# Refining a nanobody against the ribonuclease VapC

The target is VapC from Treponema, a ribonuclease of a family found in bacterial toxin–antitoxin systems. The site combines an exposed loop with neighbouring helices that carry both hydrophobic and charged side chains.

Target sequence: MKAIYLLDTNVISEFAKKIPNEHVLERYYANETRCAIPAVVWQELIYGLEKMPEGKGRCIVADAIENLRSNMDIIPYDAFAAGICGELLARCDAAGTPSSYADTQIAAIAVANNMILVTHNERDFAALCKISMLKIEDWAR

Starting nanobody: QVQLVESGGGLVQPGRSLRLSCAASGYTFSGKQVAWYRQAPGKQRELVASITILGVTNYADSVKGRFTISRDNGKNTVYLQMNSLKPEDTAVYYCNVPVRDYWGQGTQVTVSS

Structure prediction before any mutation:
């Protein structure tokens, strides 16, 4: 099944919360086989794990990350996405609304693969939506 | 039609163990968040334990170290292992699927000398 939803870190965190946002879970359950995560989000998860001190807490997070790896595709930041990212950065600069490298890389992966970015932080991507074909959904609402 | 059926409750002495089971039909527990709640007479229902989509387990402070939630996807069943039982654990125990608001009928646990 081809993935159509690209999940941001804040959506992934709901899958480990004691009391998750039920709207997020409902949408995820309806689309389980059509979700993927961008390589940039995977990088953030691994970085967070590697910063943790040794102990039971780190082991719990490592197991959760391995569970995620086993159940979802990771969409690469390849040369095509990188070309799009360069264009998006330049467009945001020209519009006077610069965007961070990390957010623009995530957006570029979504655009390159014709995917919908799912995030709770629509504000972080607002500038990118104005100057590109980026599509966003907020499953928390 | 979804049906959740709890079993394994009973009357036990303090310090003993029980294992509760929740079997589902018409619904698959694999990859879903599932929880155990309990309700003592005259009290509000409280969360006891949960297992998340990513397999992270959570427990109420009052049961940490004594209770363990687990899931057997092959049997489509969720368990609550309850060790070192106390009179304060006396309640009806329910399994629940939060997003779908599915509940079982509950199983009585009574801890008494």
């Amino acid at each position: 099944m081809k993935a159509i939803y690209l999940l941001d870190t804040n959506v992934i965190s709901e899958f480990a919360k004691k009391i998750p946002n039920e709207h997020v879970l409902e949408r995820y359950y309806a689309n389980e086989t059509r979700c993927a995560i961008p390589a940039v989000v995977w990088q953030e998860l691994i970085y967070g794990l590697e910063k943790m001190p040794e102990g039971k807490g780190r082991c719990i997070v490592a197991d959760a990350i391995e569970n995620l790896r086993s159940n979802m595709d990771i969409i690469p930041y390849d040369a095509f996405a990188a070309g799009i990212c360069g264009e998006l950065l330049a467009r945001c600069d020209a519009a006077g609304t610069p965007s961070s490298y990390a957010d623009t890389q995530i957006a570029a992966i979504a655009v390159a693969n014709n995917m919908i970015l799912v995030t709770h932080n629509e504000r972080d991507f607002a500038a990118l939506c104005k100057i590109s074909m980026l599509k966003i959904e907020d499953w928390a609402r | 039609q979804v049906q959740l059926v709890e079993s394994g409750g009973g009357l036990v002495q303090p310090g003993r163990s029980l294992r509760l089971s929740c079997a589902a039909s018409g619904y698959t527990f694999s990859g879903k968040q599932v929880a155990w709640y309990r309700q003592a007479p005259g009290k509000q229902r409280e969360l006891v334990a949960s297992i998340t989509i990513l397999g992270v387990t959570n427990y109420a402070d009052s049961v940490k170290g004594r209770f363990t939630i687990s899931r057997d996807n092959g049997k489509n069943t969720v368990y609550l292992q309850m060790n070192s039982l106390k009179p304060e654990d006396t309640a009806v125990y329910y399994c629940n699927v939060p997003v779908r608001d599915y509940w079982g009928q509950g199983t009585q646990v009574t801890v008494s000398s």

Residues are numbered sequentially along each chain, without an antibody numbering scheme. All structures and effects on binding are computed rather than measured, and reflect how a structure prediction model judges the interface. Each variant makes one substitution in the working design, the best so far, and is compared with it.

## 1. L54E

L54E, in CDR2, is predicted to bind worse. Leucine rests against target F15, A64 and L68, and its backbone hydrogen-bonds to that of F15. Glutamate keeps no stable contact and the nanobody docks differently, probably because a charge suits this hydrophobic patch poorly.

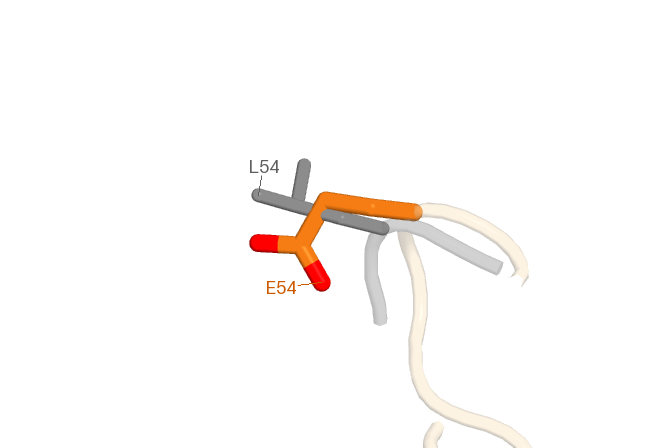
L54E, with the earlier binder overlaid on the new pose and no target residue near enough to draw; close-ups show old side chains gray, new ones orange and target residues blue. Throughout, dashed lines are the polar contacts of just the one model drawn; some don't hold up in repeat predictions, and the text doesn't count them.

## 2. V99Y

The predicted effect of V99Y, in CDR3, is negative. Valine lies against target helix residues L25, E26 and Y29. With tyrosine the complex cannot be modelled reliably, which may mean the ring is too large here.

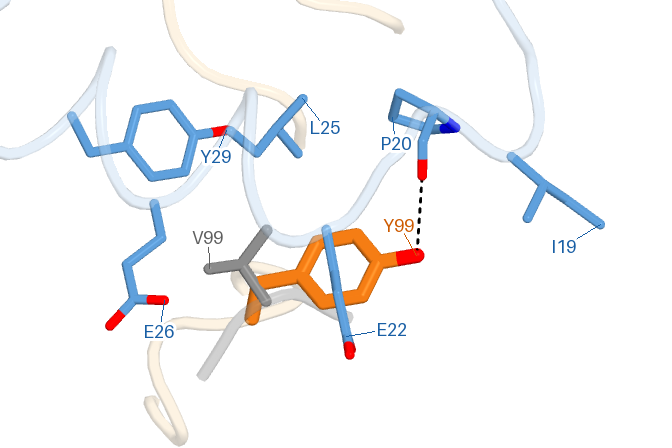
V99Y with target residues including L25, E26 and Y29.

## 3. I53F

I53F, in CDR2, is expected to reduce affinity sharply. Isoleucine nestles among target F15, L25, Y28 and Y29 while hydrogen-bonding to F15, backbone to backbone. Phenylalanine leaves the docking uncertain, suggesting that hydrophobicity alone is not enough.

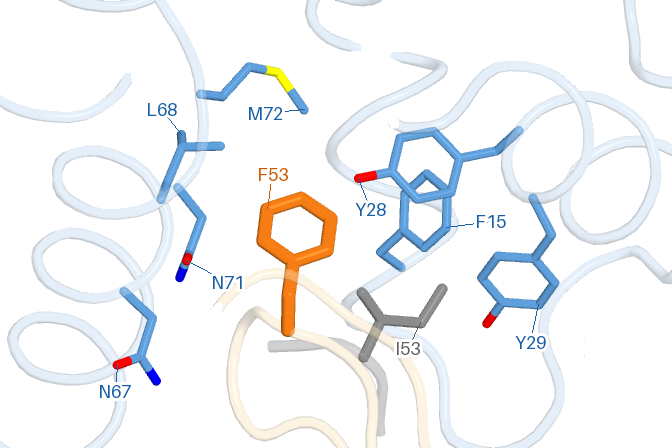
I53F with target residues including F15, Y28 and Y29.

## 4. L54I

With L54I in CDR2, the nanobody is expected to be a much weaker binder. Leucine's fit against target F15, A64 and L68 gives way to an unreliable pose. Isoleucine is the same size but branches nearer the backbone, so shape probably matters.

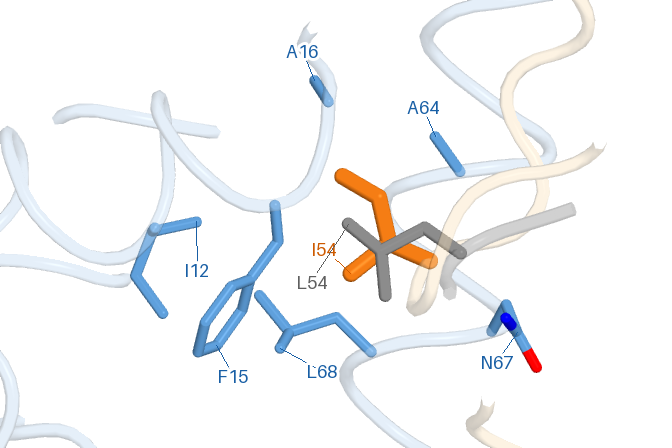
L54I amid target residues including F15, A64 and L68.

## 5. T52R

The CDR2 substitution T52R is predicted to be highly damaging. Threonine hydrogen-bonds to the backbone of target F15 and touches A16. No dependable pose emerges with arginine, which is probably too long to sit so close to the target backbone.

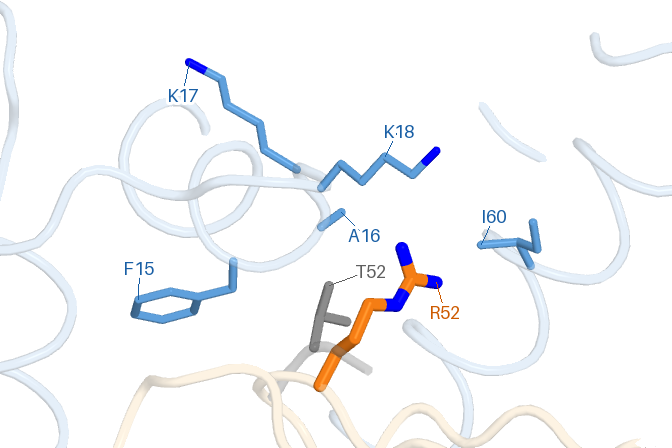
T52R beside target F15, A16, K17, K18 and I60.

## 6. L54R

L54R, in CDR2, is predicted to bind far worse. Whereas leucine covers target F15, A64 and L68, the arginine variant cannot be placed with confidence. Like glutamate, arginine presumably brings an unwelcome charge to a nonpolar surface.

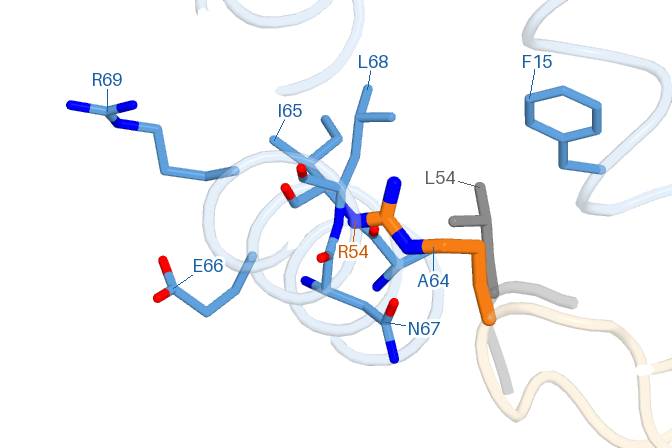
L54R overlaid on the earlier design's pose, with target residues including F15, A64 and L68.

## 7. N58H

N58H, in CDR2, is expected to enhance affinity. Asparagine only leans on target K18. Histidine lies against both K17 and K18 and hydrogen-bonds to the backbone of A16 and K18. Its ring can donate and accept hydrogen bonds, which plausibly suits this exposed stretch of backbone. H58 enters the working design.

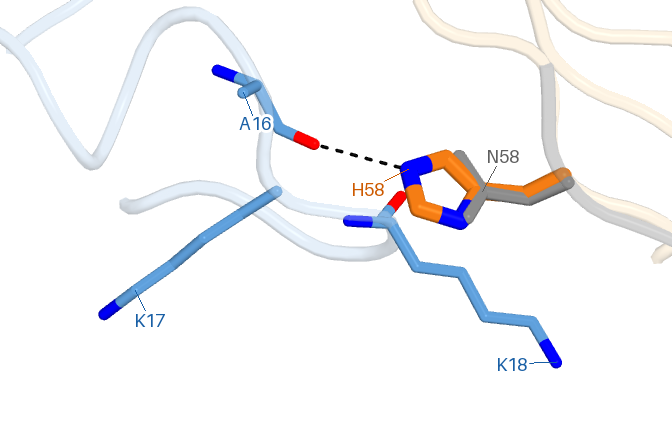
N58H beside target A16, K17 and K18.

## 8. K32V

For K32V, in CDR1, the predicted effect is strongly negative. The binder's lysine lies along target Y29 and forms a salt bridge with target E32. Valine has neither the reach nor the charge, which may explain why its docking is uncertain.

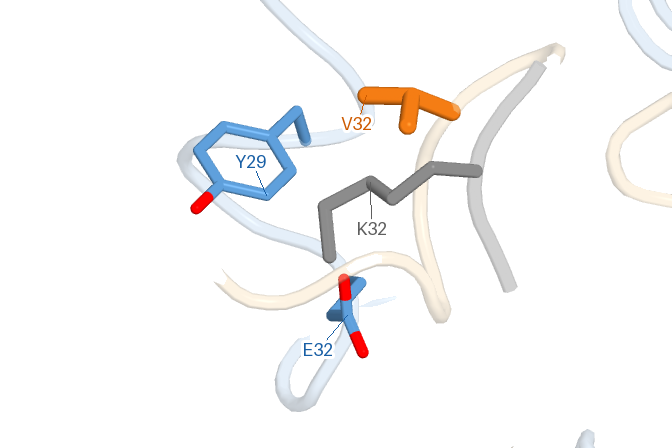
K32V with target Y29 and E32.

## 9. P98Y

P98Y, in CDR3, is predicted to be advantageous. Proline only grazes target E22, whereas tyrosine contacts P20, E22 and L25 and hydrogen-bonds to the P20 backbone. Binder V99 loses touch with target L25, but the ring's added surface and hydrogen bond appear to outweigh this. Y98 joins H58 in the working design.

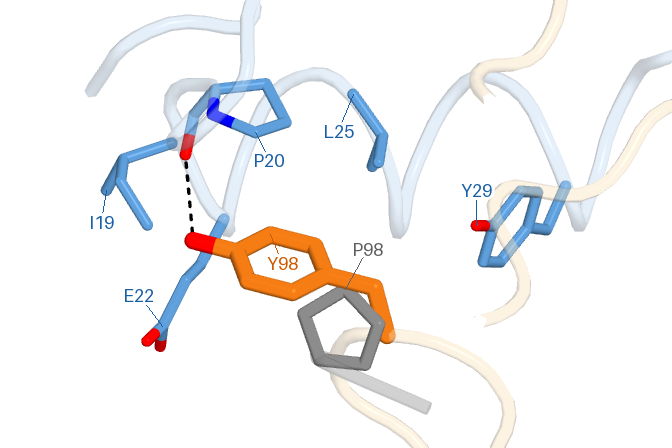
P98Y with target I19, P20, E22, L25 and Y29.

## 10. V56L

The CDR2 variant V56L is expected to be a weaker binder. Valine touches target A16 and I60; leucine keeps both and also reaches A64. The contacts do not explain the result.

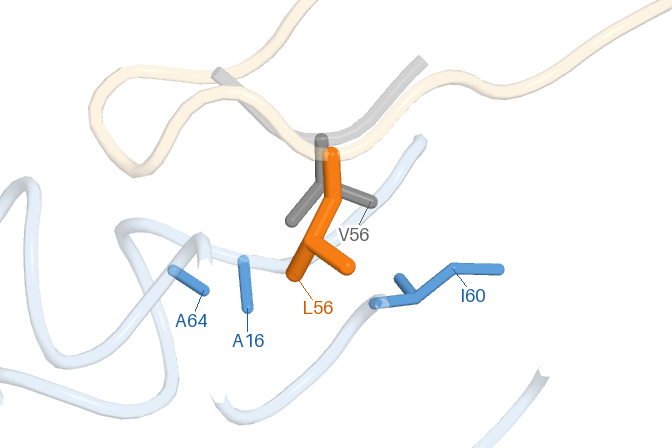
V56L beside target A16, I60 and A64.

## 11. V97N

V97N, in CDR3, is expected to reduce affinity greatly. Valine rests on target Y29, while asparagine finds no lasting partner. Binder Y98 also loses target L25, and binder V99 loses target E22, suggesting that valine helps position its neighbours in the loop.

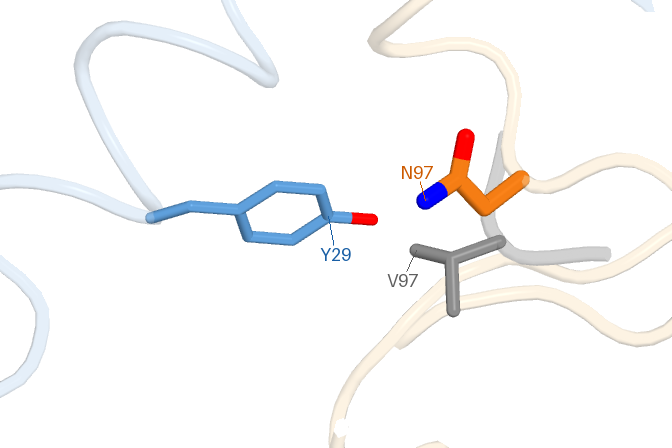
V97N with target Y29.

## 12. L54F

L54F, in CDR2, is predicted to be severely damaging. Phenylalanine retains leucine's contacts with target F15, A64 and L68 and adds N67 and M72, but its backbone hydrogen bond moves from F15 to N67. Binder I53 and Q33 lose their bonds to the target backbone at F15 and K17, respectively, although the backbone of binder Y98 gains one to target Y29. The larger ring probably pushes CDR2 out of alignment.

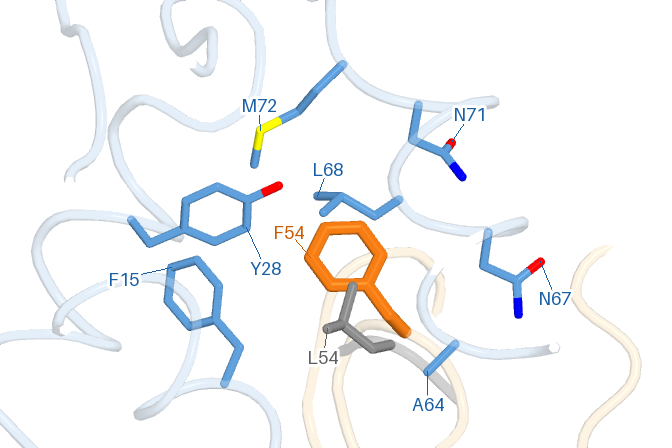
L54F among target residues including F15, A64, N67, L68 and M72.

## 13. I53P

With I53P in CDR2, the nanobody is predicted to bind much worse. Proline still touches target F15 but gives up L25, Y28 and Y29. The backbone bond to F15 also disappears, consistent with proline's lack of an amide hydrogen. New contacts, from binder L54 to target N67 and binder V99 to target L25, evidently do not compensate.

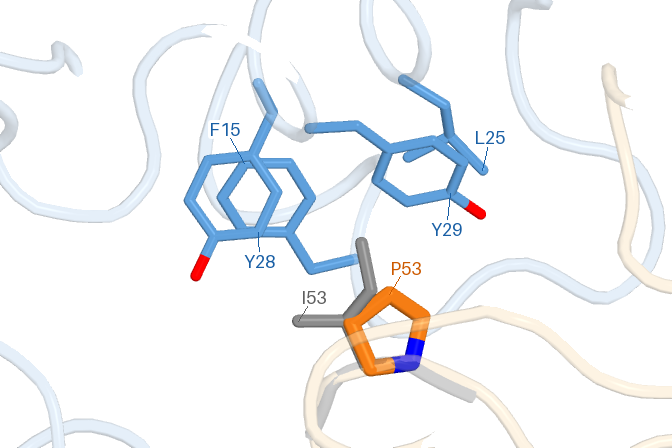
I53P with target F15, L25, Y28 and Y29.

## 14. V97P

The predicted effect of the CDR3 substitution V97P is negative. Valine's contact with target Y29 disappears. Binder Y98 trades target L25 for I19, binder V99 regains L25, and binder R100 loses its salt bridge to target E26. As with asparagine, replacing valine seems to rearrange the loop.

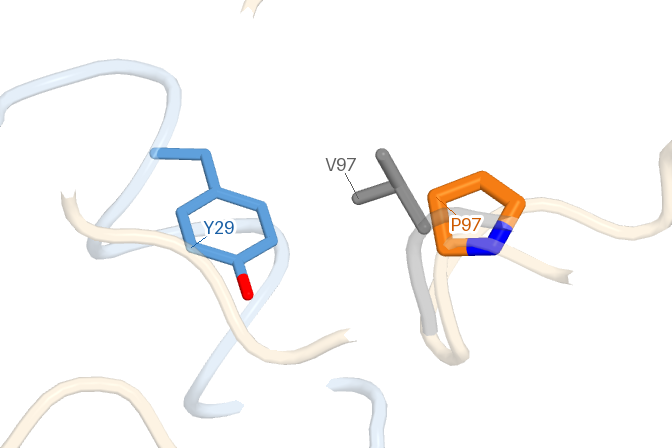
V97P with target Y29.

## 15. R100Y

R100Y, in CDR3, is predicted to be tolerated, with binding about unchanged. Arginine's salt bridge with target E26 gives way to tyrosine's contact with target Y29, apparently an even exchange. The working design keeps R100.

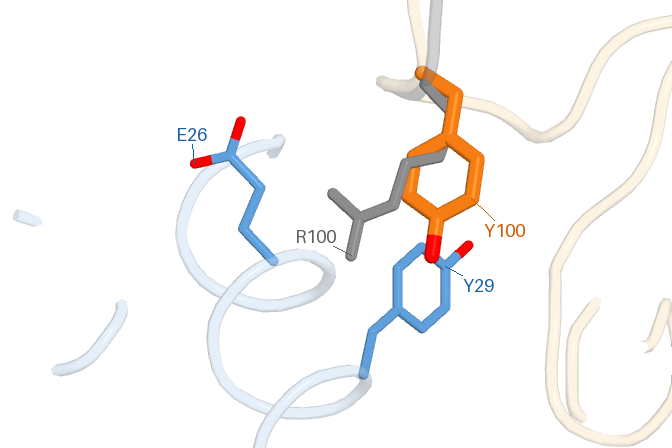
R100Y with target E26 and Y29.

## What this target wants from a binder

The best design carries N58H and P98Y. Its interface is modelled with confidence, and it is predicted to bind far better than the starting nanobody.

Final sequence: QVQLVESGGGLVQPGRSLRLSCAASGYTFSGKQVAWYRQAPGKQRELVASITILGVTHYADSVKGRFTISRDNGKNTVYLQMNSLKPEDTAVYYCNVYVRDYWGQGTQVTVSS

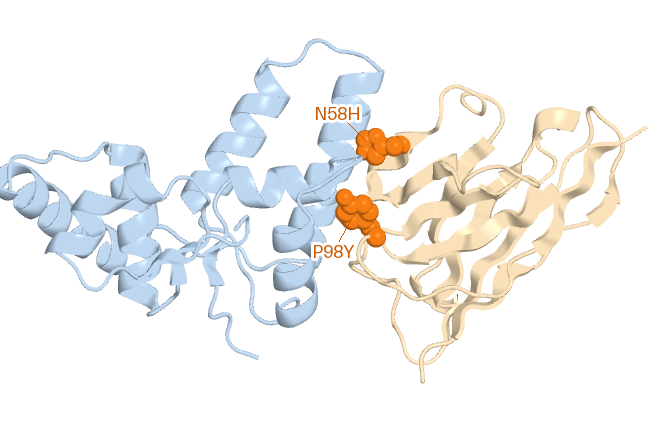
The final complex, with the target pale blue, the binder pale orange and the N58H and P98Y side chains as orange spheres.

The predictions favour a CDR2 in which T52, I53 and L54 hydrogen-bond to the backbone of target F15. This calls for a small polar side chain at 52 and closely fitted aliphatic ones at 53 and 54, with valine preferred to leucine at 56. Around target Y29, they favour compact valines at binder positions 97 and 99, and a lysine at 32 that also reaches target E32. Position 100 accepts arginine or tyrosine.

Both predicted gains come from polar rings, H58 and Y98, that replace lightly engaged residues and hydrogen-bond to the target backbone between A16 and P20. The predictions argue against extra bulk at 52, 53, 54 or 99, charge or altered branching at 54, proline at 53, and giving up the binder's K32 or V97. Touching more of the target is not enough, especially when it costs existing backbone hydrogen bonds.